# A helical minibinder against ribosome-binding factor A

A tryptophan stands one helical turn from a tyrosine on the surface of ribosome-binding factor A from *Buchnera aphidicola* subsp. *Baizongia pistaciae*. The site examined here extended from that aromatic pair across neighbouring strands to a helix near the end of the chain. Its partner was a 65-residue minibinder of two helices joined by a loop.

Target sequence: MQKLNRSFKISNEIKKKISWIICYQLCDPRLFNILISVSSVNLSRDFSYAKIYVSILNNKNISFKEILTILQNSSKHIRYLLAKGIFLRIIPTLHFCHDSSYVNGTKITNLINNVLYNK

Starting binder: SEEAKKQLRESWAFLLGKANHFMRIAAENEEEMKSEIGQKAFERKMPILDEIAKDLYLIRKALNQ

This is the structural model for those sequences.
Amino acid sequence: MQKLNRSFKISNEIKKKISWIICYQLCDPRLFNILISVSSVNLSRDFSYAKIYVSILNNKNISFKEILTILQNSSKHIRYLLAKGIFLRIIPTLHFCHDSSYVNGTKITNLINNVLYNK
Amino acid sequence: SEEAKKQLRESWAFLLGKANHFMRIAAENEEEMKSEIGQKAFERKMPILDEIAKDLYLIRKALNQ
């Protein structure tokens, strides 16, 4: 159980640091009108690799695939920032995956209007 | 309709979750938020945060009649 507890602690620390980096340190203009949250971090057994699941609220002008591509193209920069904020022997390489557990579509405004103004 | 209201409750929870997550990260990083990096990030997100606040208000109103 000691090994599992340490892996869980490291995954949570990575989640916190990656969340700060994605939300507040990335300056790509294509991300300005979206909100990204980190749902979970899966860390490989040897800590060399981390799968980062992200949940996305987008502005309708950019696809989820394009957002993931932006994140993945930034992964070396994000990994550099992670290394500065965390003390580990091995800093994992990062792979970004979409958490699609919620499908909101582009209908929120239409749904509101339908309930408020159409009966 | 009950289906539309169900979808609105799901949308409300998702929107609130995204806004709360963004704000929670700021609260967890108070010192960094005093920096230019934190302030500029907040300014960049204000339009979508404002849209979320408006949508949350209207959804609440629609669900309460």

Every structure and binding effect described here was predicted by computer, not measured. Each mutant was made from the best design so far, the incumbent, and compared with it. All substitutions were in the binder.

## 1. Phe42→Asn

Phe42→Asn was predicted to diminish binding severely. The phenylalanine, in the second helix, had only grazed the target's Tyr24, yet the mutant could not be placed on the target with any certainty. So faint a contact hardly explained the loss. The ring may have supported the binder's own fold, a job ill suited to a small polar amide.

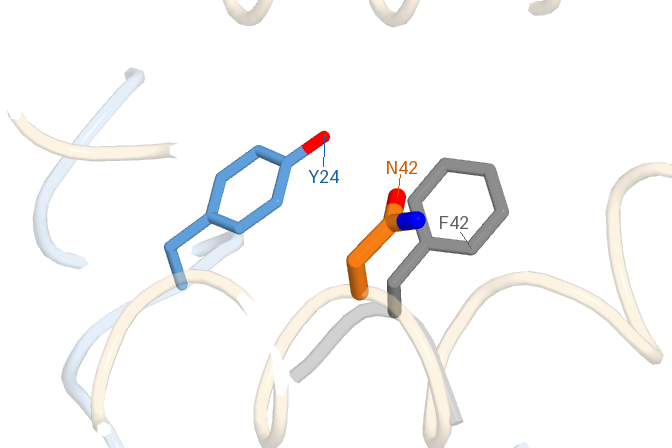
Phe42→Asn beside target Tyr24, with the old side chain in gray, the new one in orange and the target in blue. Each close-up shows one of several predicted models, with close polar atoms joined by dashes; a bond that most other predictions lack is treated as absent in the text.

## 2. Phe14→Tyr

With Phe14→Tyr, the modelled interface deteriorated. This first-helix ring lay against the target's Leu57 and Tyr102. Tyrosine kept both contacts and added a hydrogen bond to the backbone of target Ile56. A hydroxyl must shed water to enter an interface, and the new bond perhaps failed to repay that cost.

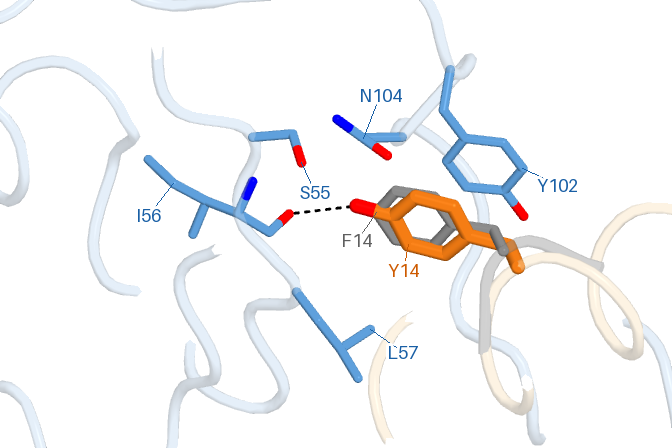
Phe14→Tyr among target Ile56, Leu57 and Tyr102.

## 3. His21→Asn/Ile25→Val

His21→Asn/Ile25→Val was predicted to boost binding, and the mutant became the incumbent. Both positions lay late in the first helix. Asn21 touched the target's Ser37, as histidine had. Val25 retained isoleucine's contacts with target Ser19, Trp20 and Tyr24 and added Cys23, while the binder's Ala26 now met Tyr24. A shorter hydrophobic side chain may have let the helix settle closer, although neither substitution was tested alone.

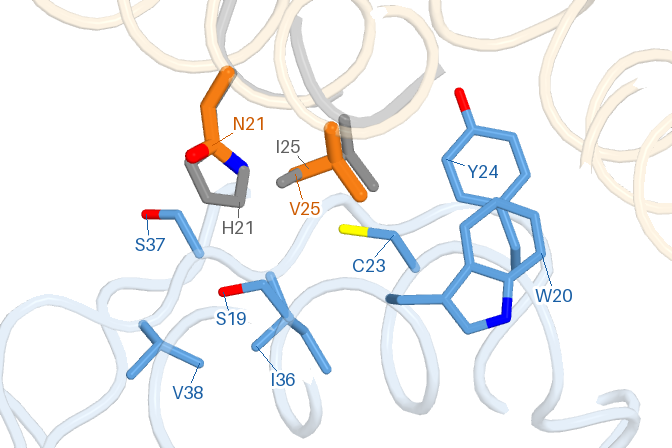
His21→Asn/Ile25→Val with target Ser19, Trp20, Cys23, Tyr24 and Ser37.

## 4. Ile48→Trp

The modelled interface deteriorated sharply with Ile48→Trp. From the second helix, isoleucine had rested on target Asn33, Ile34, Leu35 and Leu57. Tryptophan hydrogen-bonded to the Asn33 backbone and reached Asn59, but gave up Ile34. The binder's Phe22 also lost target Leu35, and its Glu51 lost a hydrogen bond to target Asn59. The indole was probably too bulky to fit without displacing its neighbours.

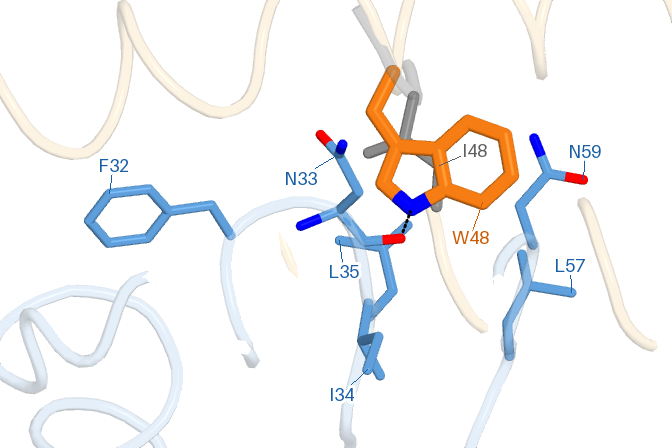
Ile48→Trp near target Asn33, Ile34, Leu35, Leu57 and Asn59.

## 5. Leu58→Val

Leu58→Val left predicted binding essentially unchanged and was not kept. Either side chain, late in the second helix, touched the target's Ile112. Minor changes elsewhere included the loss of a contact between binder Gln65 and target Leu116. Leucine's extra length apparently counted for little here.

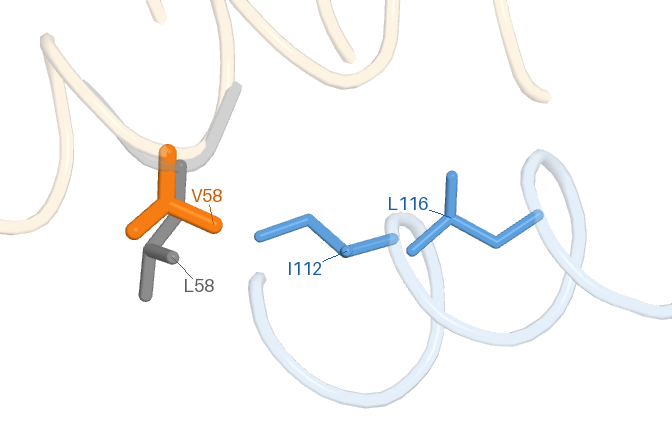
Leu58→Val beside target Ile112 and Leu116.

## 6. Ser11→Arg

Ser11→Arg improved the modelled interface and was carried forward. The first-helix serine had hydrogen-bonded to target Tyr102 and Asn104 and touched Ile108. Arginine kept a bond to Tyr102, lay along that residue and Leu111, and bonded to the backbone of Asn104 and Thr106. The binder's Ala4 and Glu10 also gained contacts, though a few others lapsed. Arginine's reach and multiple hydrogen-bond donors probably suited the exposed backbone of this target loop.

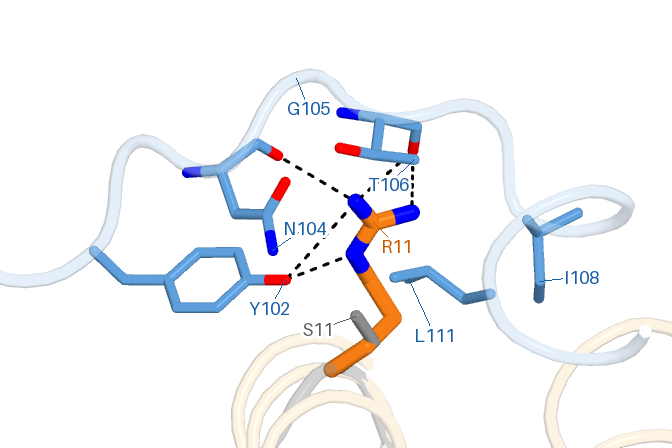
Ser11→Arg with target Tyr102, Asn104, Thr106, Ile108 and Leu111.

## 7. Phe14→Leu

A large drop in predicted binding followed Phe14→Leu. Leucine still touched the target's Leu57 and Tyr102, but binder Glu10 lost Tyr102 and binder Ile48 lost Leu57. Hydrophobicity alone seemed insufficient: a branched side chain may have fitted these partners less well than a flat ring.

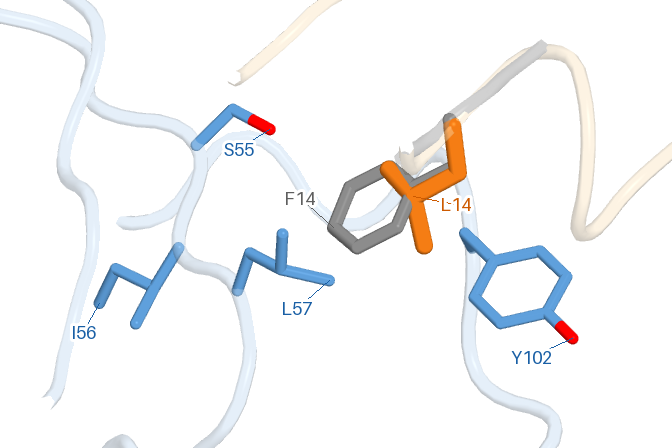
Phe14→Leu beside target Leu57 and Tyr102.

## 8. Ala19→Lys

Ala19→Lys made no appreciable difference to the modelled interface, and the incumbent stood. The first-helix alanine had merely brushed target Leu35, and lysine found no lasting partner. Its flexible, charged side chain presumably turned toward solvent.

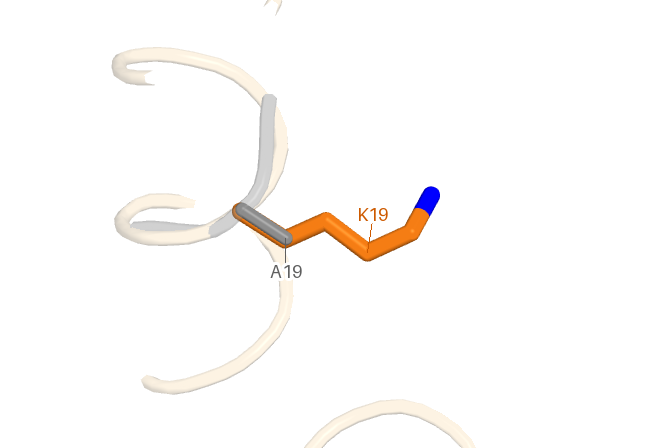
Ala19→Lys, with no target residue close enough to be drawn.

## 9. Gln7→Glu/Leu15→Lys

Gln7→Glu/Leu15→Lys was predicted to diminish binding. In the first helix, Glu7 met target Leu111 more firmly than glutamine had, and Lys15 took over leucine's contact with target Leu57. The binder's Arg11, however, lost its hydrogen bond to target Tyr102. Both substitutions placed a charge beside a hydrophobic residue, a plausible penalty that could not be assigned to either alone.

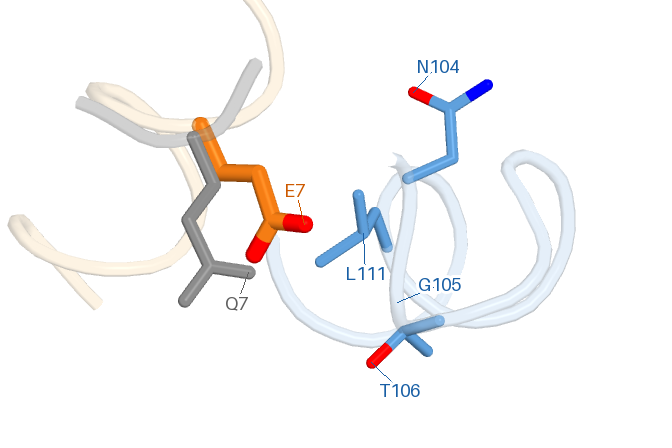
Gln7→Glu near target Asn104 and Leu111.

## 10. Ile37→Asn/Lys45→Tyr

The modelled interface also deteriorated with Ile37→Asn/Lys45→Tyr, both in the second helix. Ile37 had leaned on target Gln25, whereas asparagine only skimmed Tyr24. Lys45 had hydrogen-bonded to the backbone of target Leu31, Phe32 and Ile34; tyrosine kept only the Leu31 bond, while touching Asn33 and Leu35. The binder's Ile48 lost target Ile34 and Leu57 as well. Either substitution, or the resulting shift in packing, could have been responsible.

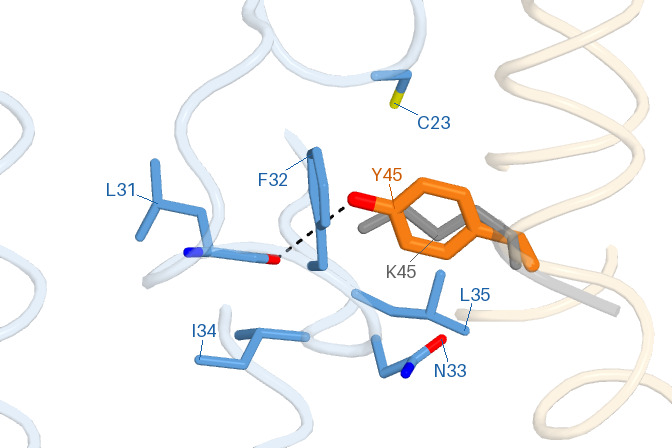
Lys45→Tyr beside target Leu31, Phe32, Asn33, Ile34 and Leu35.

## 11. Glu10→Ala

Glu10→Ala was neutral for predicted binding and was not adopted. Alanine touched the target's Tyr102 from the first helix just as glutamate had, suggesting that the contact did not need the carboxylate.

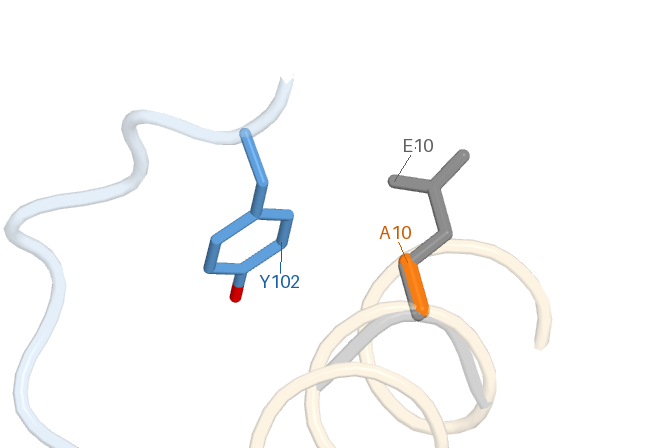
Glu10→Ala beside target Tyr102.

## 12. Val25→Asn/Ala41→Ile

Val25→Asn/Ala41→Ile was predicted to diminish binding greatly. Valine had nestled among target Ser19, Trp20, Cys23 and Tyr24, but asparagine made only glancing contact with them. Ile41, in the second helix, preserved alanine's contact with Tyr24. A polar amide in this largely nonpolar recess was a likely liability, although crowding by isoleucine could not be excluded.

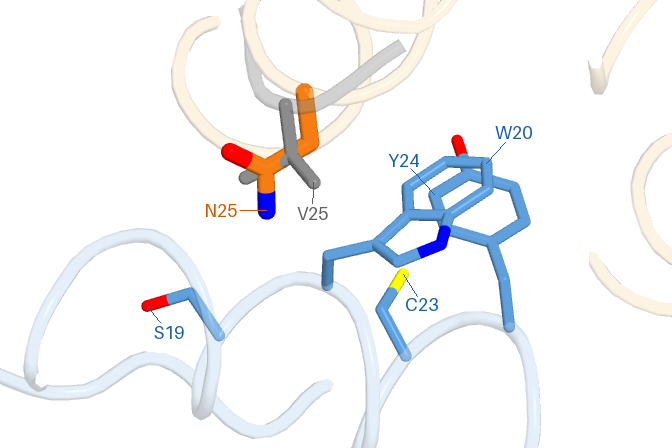
Val25→Asn with target Ser19, Trp20, Cys23 and Tyr24.

## 13. Gly38→Ala

Predicted binding was boosted by Gly38→Ala, which gave a new incumbent. Glycine, early in the second helix, had scarcely reached the target's Trp20 and Tyr24. Alanine's methyl group met both, and the binder's Phe42 now engaged Tyr24 too. The methyl probably filled a small gap against the aromatic pair, and alanine's greater helix propensity may also have helped.

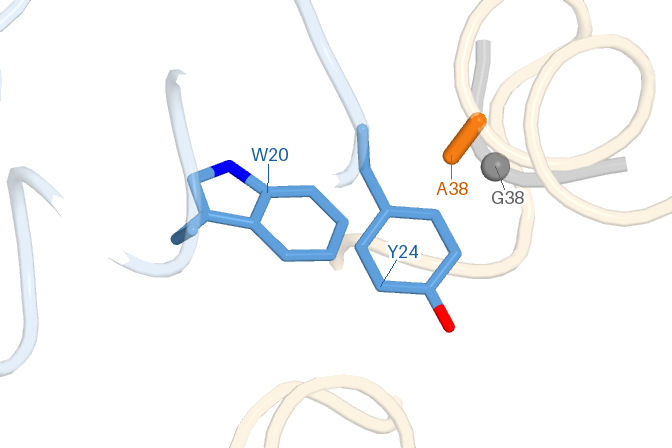
Gly38→Ala beside target Trp20 and Tyr24.

## 14. Met33→His/Ala41→Glu

Met33→His/Ala41→Glu caused a severe deterioration of the modelled interface. Met33, in the binder's loop, had covered target Trp20 and Tyr24, while Ala41 adjoined Tyr24. No reliable bound arrangement emerged for the mutant, so its contacts could not be read. Polar groups may have been unwelcome against these rings, but the two effects were not separated.

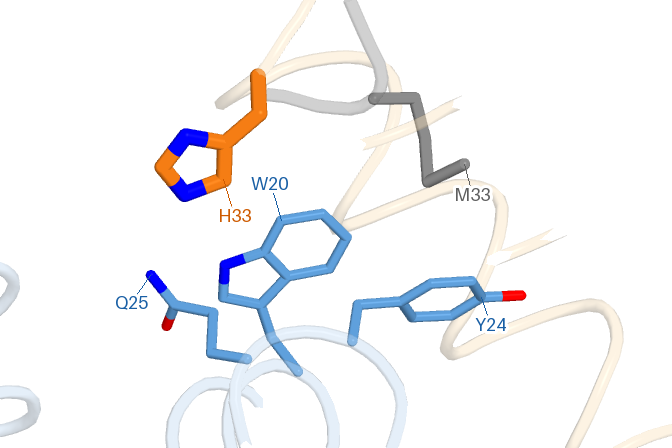
Met33→His near target Trp20, Tyr24 and Gln25, with the mutant laid onto the earlier design's pose.

## 15. Lys18→Asn/Lys45→Ile

With Lys18→Asn/Lys45→Ile, predicted binding held about level, and the incumbent remained. Asn18, in the first helix, kept lysine's hydrogen bonds to target Ser37 and Ser55 and its contacts with Leu35 and Leu57, though not Ile56. Ile45 forfeited all of lysine's bonds to the target backbone, while binder Asn21 gained a bond to target Ser37. Either the Lys45 bonds mattered less than their appearance suggested, or other changes compensated.

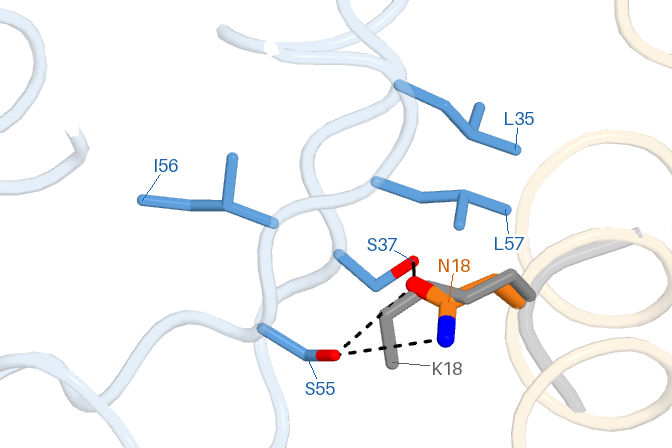
Lys18→Asn with target Leu35, Ser37, Ser55, Ile56 and Leu57.

## 16. Gln7→Trp/Val25→His

The modelled interface deteriorated markedly under Gln7→Trp/Val25→His. Trp7 lay against target Leu111, which glutamine had only brushed. His25 retained valine's partners and added a hydrogen bond to target Ser19, but binder Ala26 lost target Tyr24 and binder Lys18 lost its close packing with target Ser37. The larger, polar imidazole may have wedged the helix outward, although the tryptophan could also have contributed.

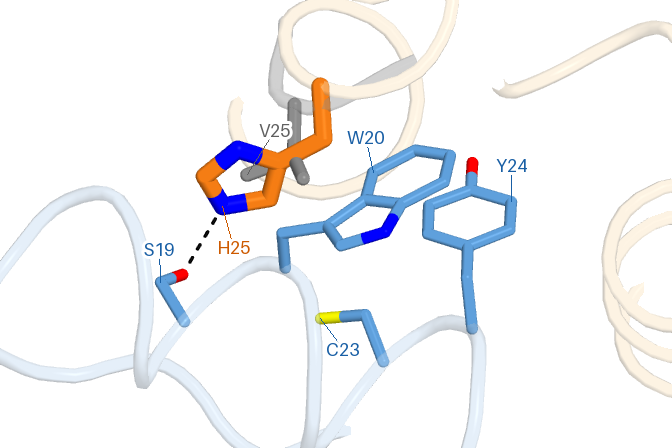
Val25→His among target Ser19, Trp20, Cys23 and Tyr24.

## 17. Phe14→Ser

Phe14→Ser was predicted to diminish binding. Serine was too short to maintain the contacts with target Leu57 and Tyr102, and the binder's Lys18, one turn along, lost target Leu35 and Ser37. The ring may therefore have steadied its neighbours too. The contacts did not explain why serine cost its incumbent less than leucine had.

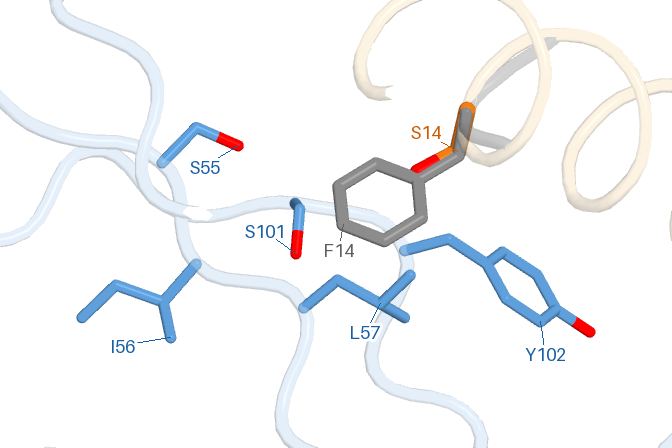
Phe14→Ser near target Leu57 and Tyr102.

## 18. Ala41→Met

Ala41→Met neither improved nor harmed the modelled interface appreciably, and alanine was retained. Methionine kept the contact with target Tyr24 and extended to Cys27 and Phe32. The position thus had room for a flexible nonpolar side chain, but the cost of ordering it may have offset the added contact.

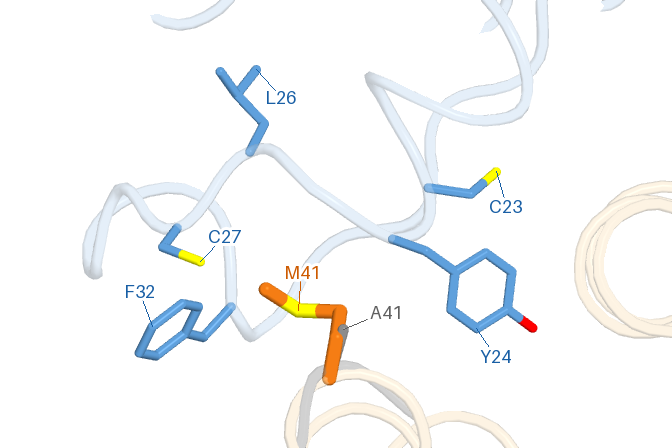
Ala41→Met with target Tyr24, Cys27 and Phe32.

## 19. Met33→Pro/Leu58→Tyr

Predicted binding was diminished by Met33→Pro/Leu58→Tyr. Proline gave up methionine's hold on target Trp20 and Tyr24, although the binder's Ile37 now touched both. Tyr58, like leucine in the incumbent, only grazed target Ile112. Removing the methionine, and perhaps stiffening the loop, seemed the likelier cause, but neither substitution was isolated.

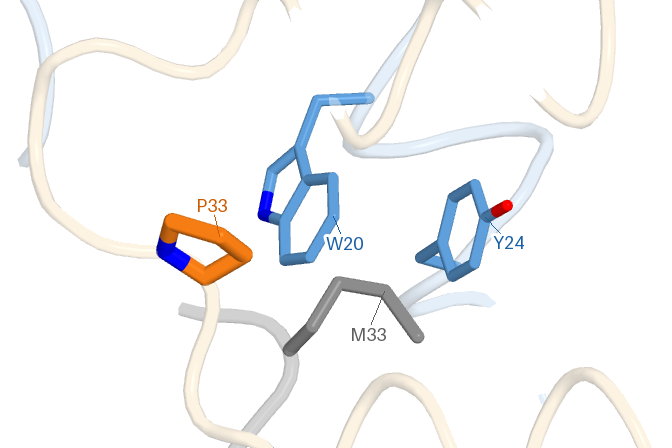
Met33→Pro near target Trp20 and Tyr24.

## What the target wanted from a binder

The best design overall was mutant 13, which combined Ser11→Arg/His21→Asn/Ile25→Val/Gly38→Ala. Its predicted binding was far better than that of the starting design, and its interface was modelled with confidence.

Final binder: SEEAKKQLRERWAFLLGKANNFMRVAAENEEEMKSEIAQKAFERKMPILDEIAKDLYLIRKALNQ

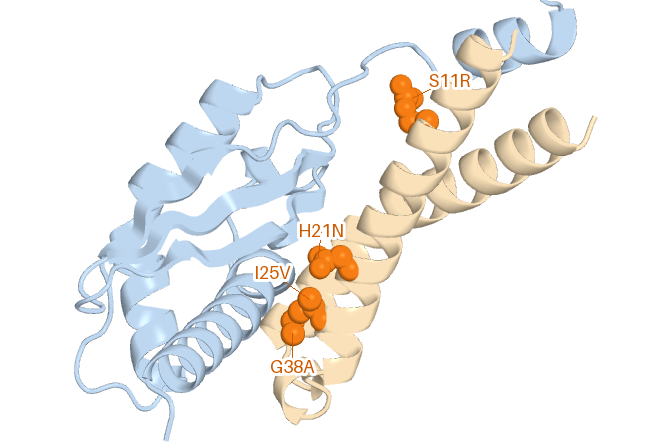
The final complex, with the target in pale blue, the binder in pale orange and the side chains that differ from the start as orange spheres.

Around the target's Trp20 and Tyr24, the predictions favored close nonpolar packing by the binder: alanine at 38, phenylalanine at 42 and, on the evidence of paired substitutions, valine at 25 and methionine at 33. Binder Phe22 also lay here but was never varied. Against target Leu57 and Tyr102, they favored phenylalanine at binder position 14 over tyrosine, leucine or serine. Binder position 48 did better with isoleucine than with bulky tryptophan.

Among polar contacts, the predictions favored arginine at binder position 11, where it could reach the backbone of the target loop beyond Tyr102. Lysine and asparagine at 18 both bonded to target Ser37 and Ser55. Binder positions 10, 19, 41 and 58 each tolerated a single substitution without gain.

The predictions argued against polar or charged groups at the hydrophobic contacts, and against enlarging side chains that already fitted. An added hydrogen bond was no guarantee of improvement, since the mutants bearing Tyr14, Trp48 and His25 each made a new one and were still predicted to bind less well.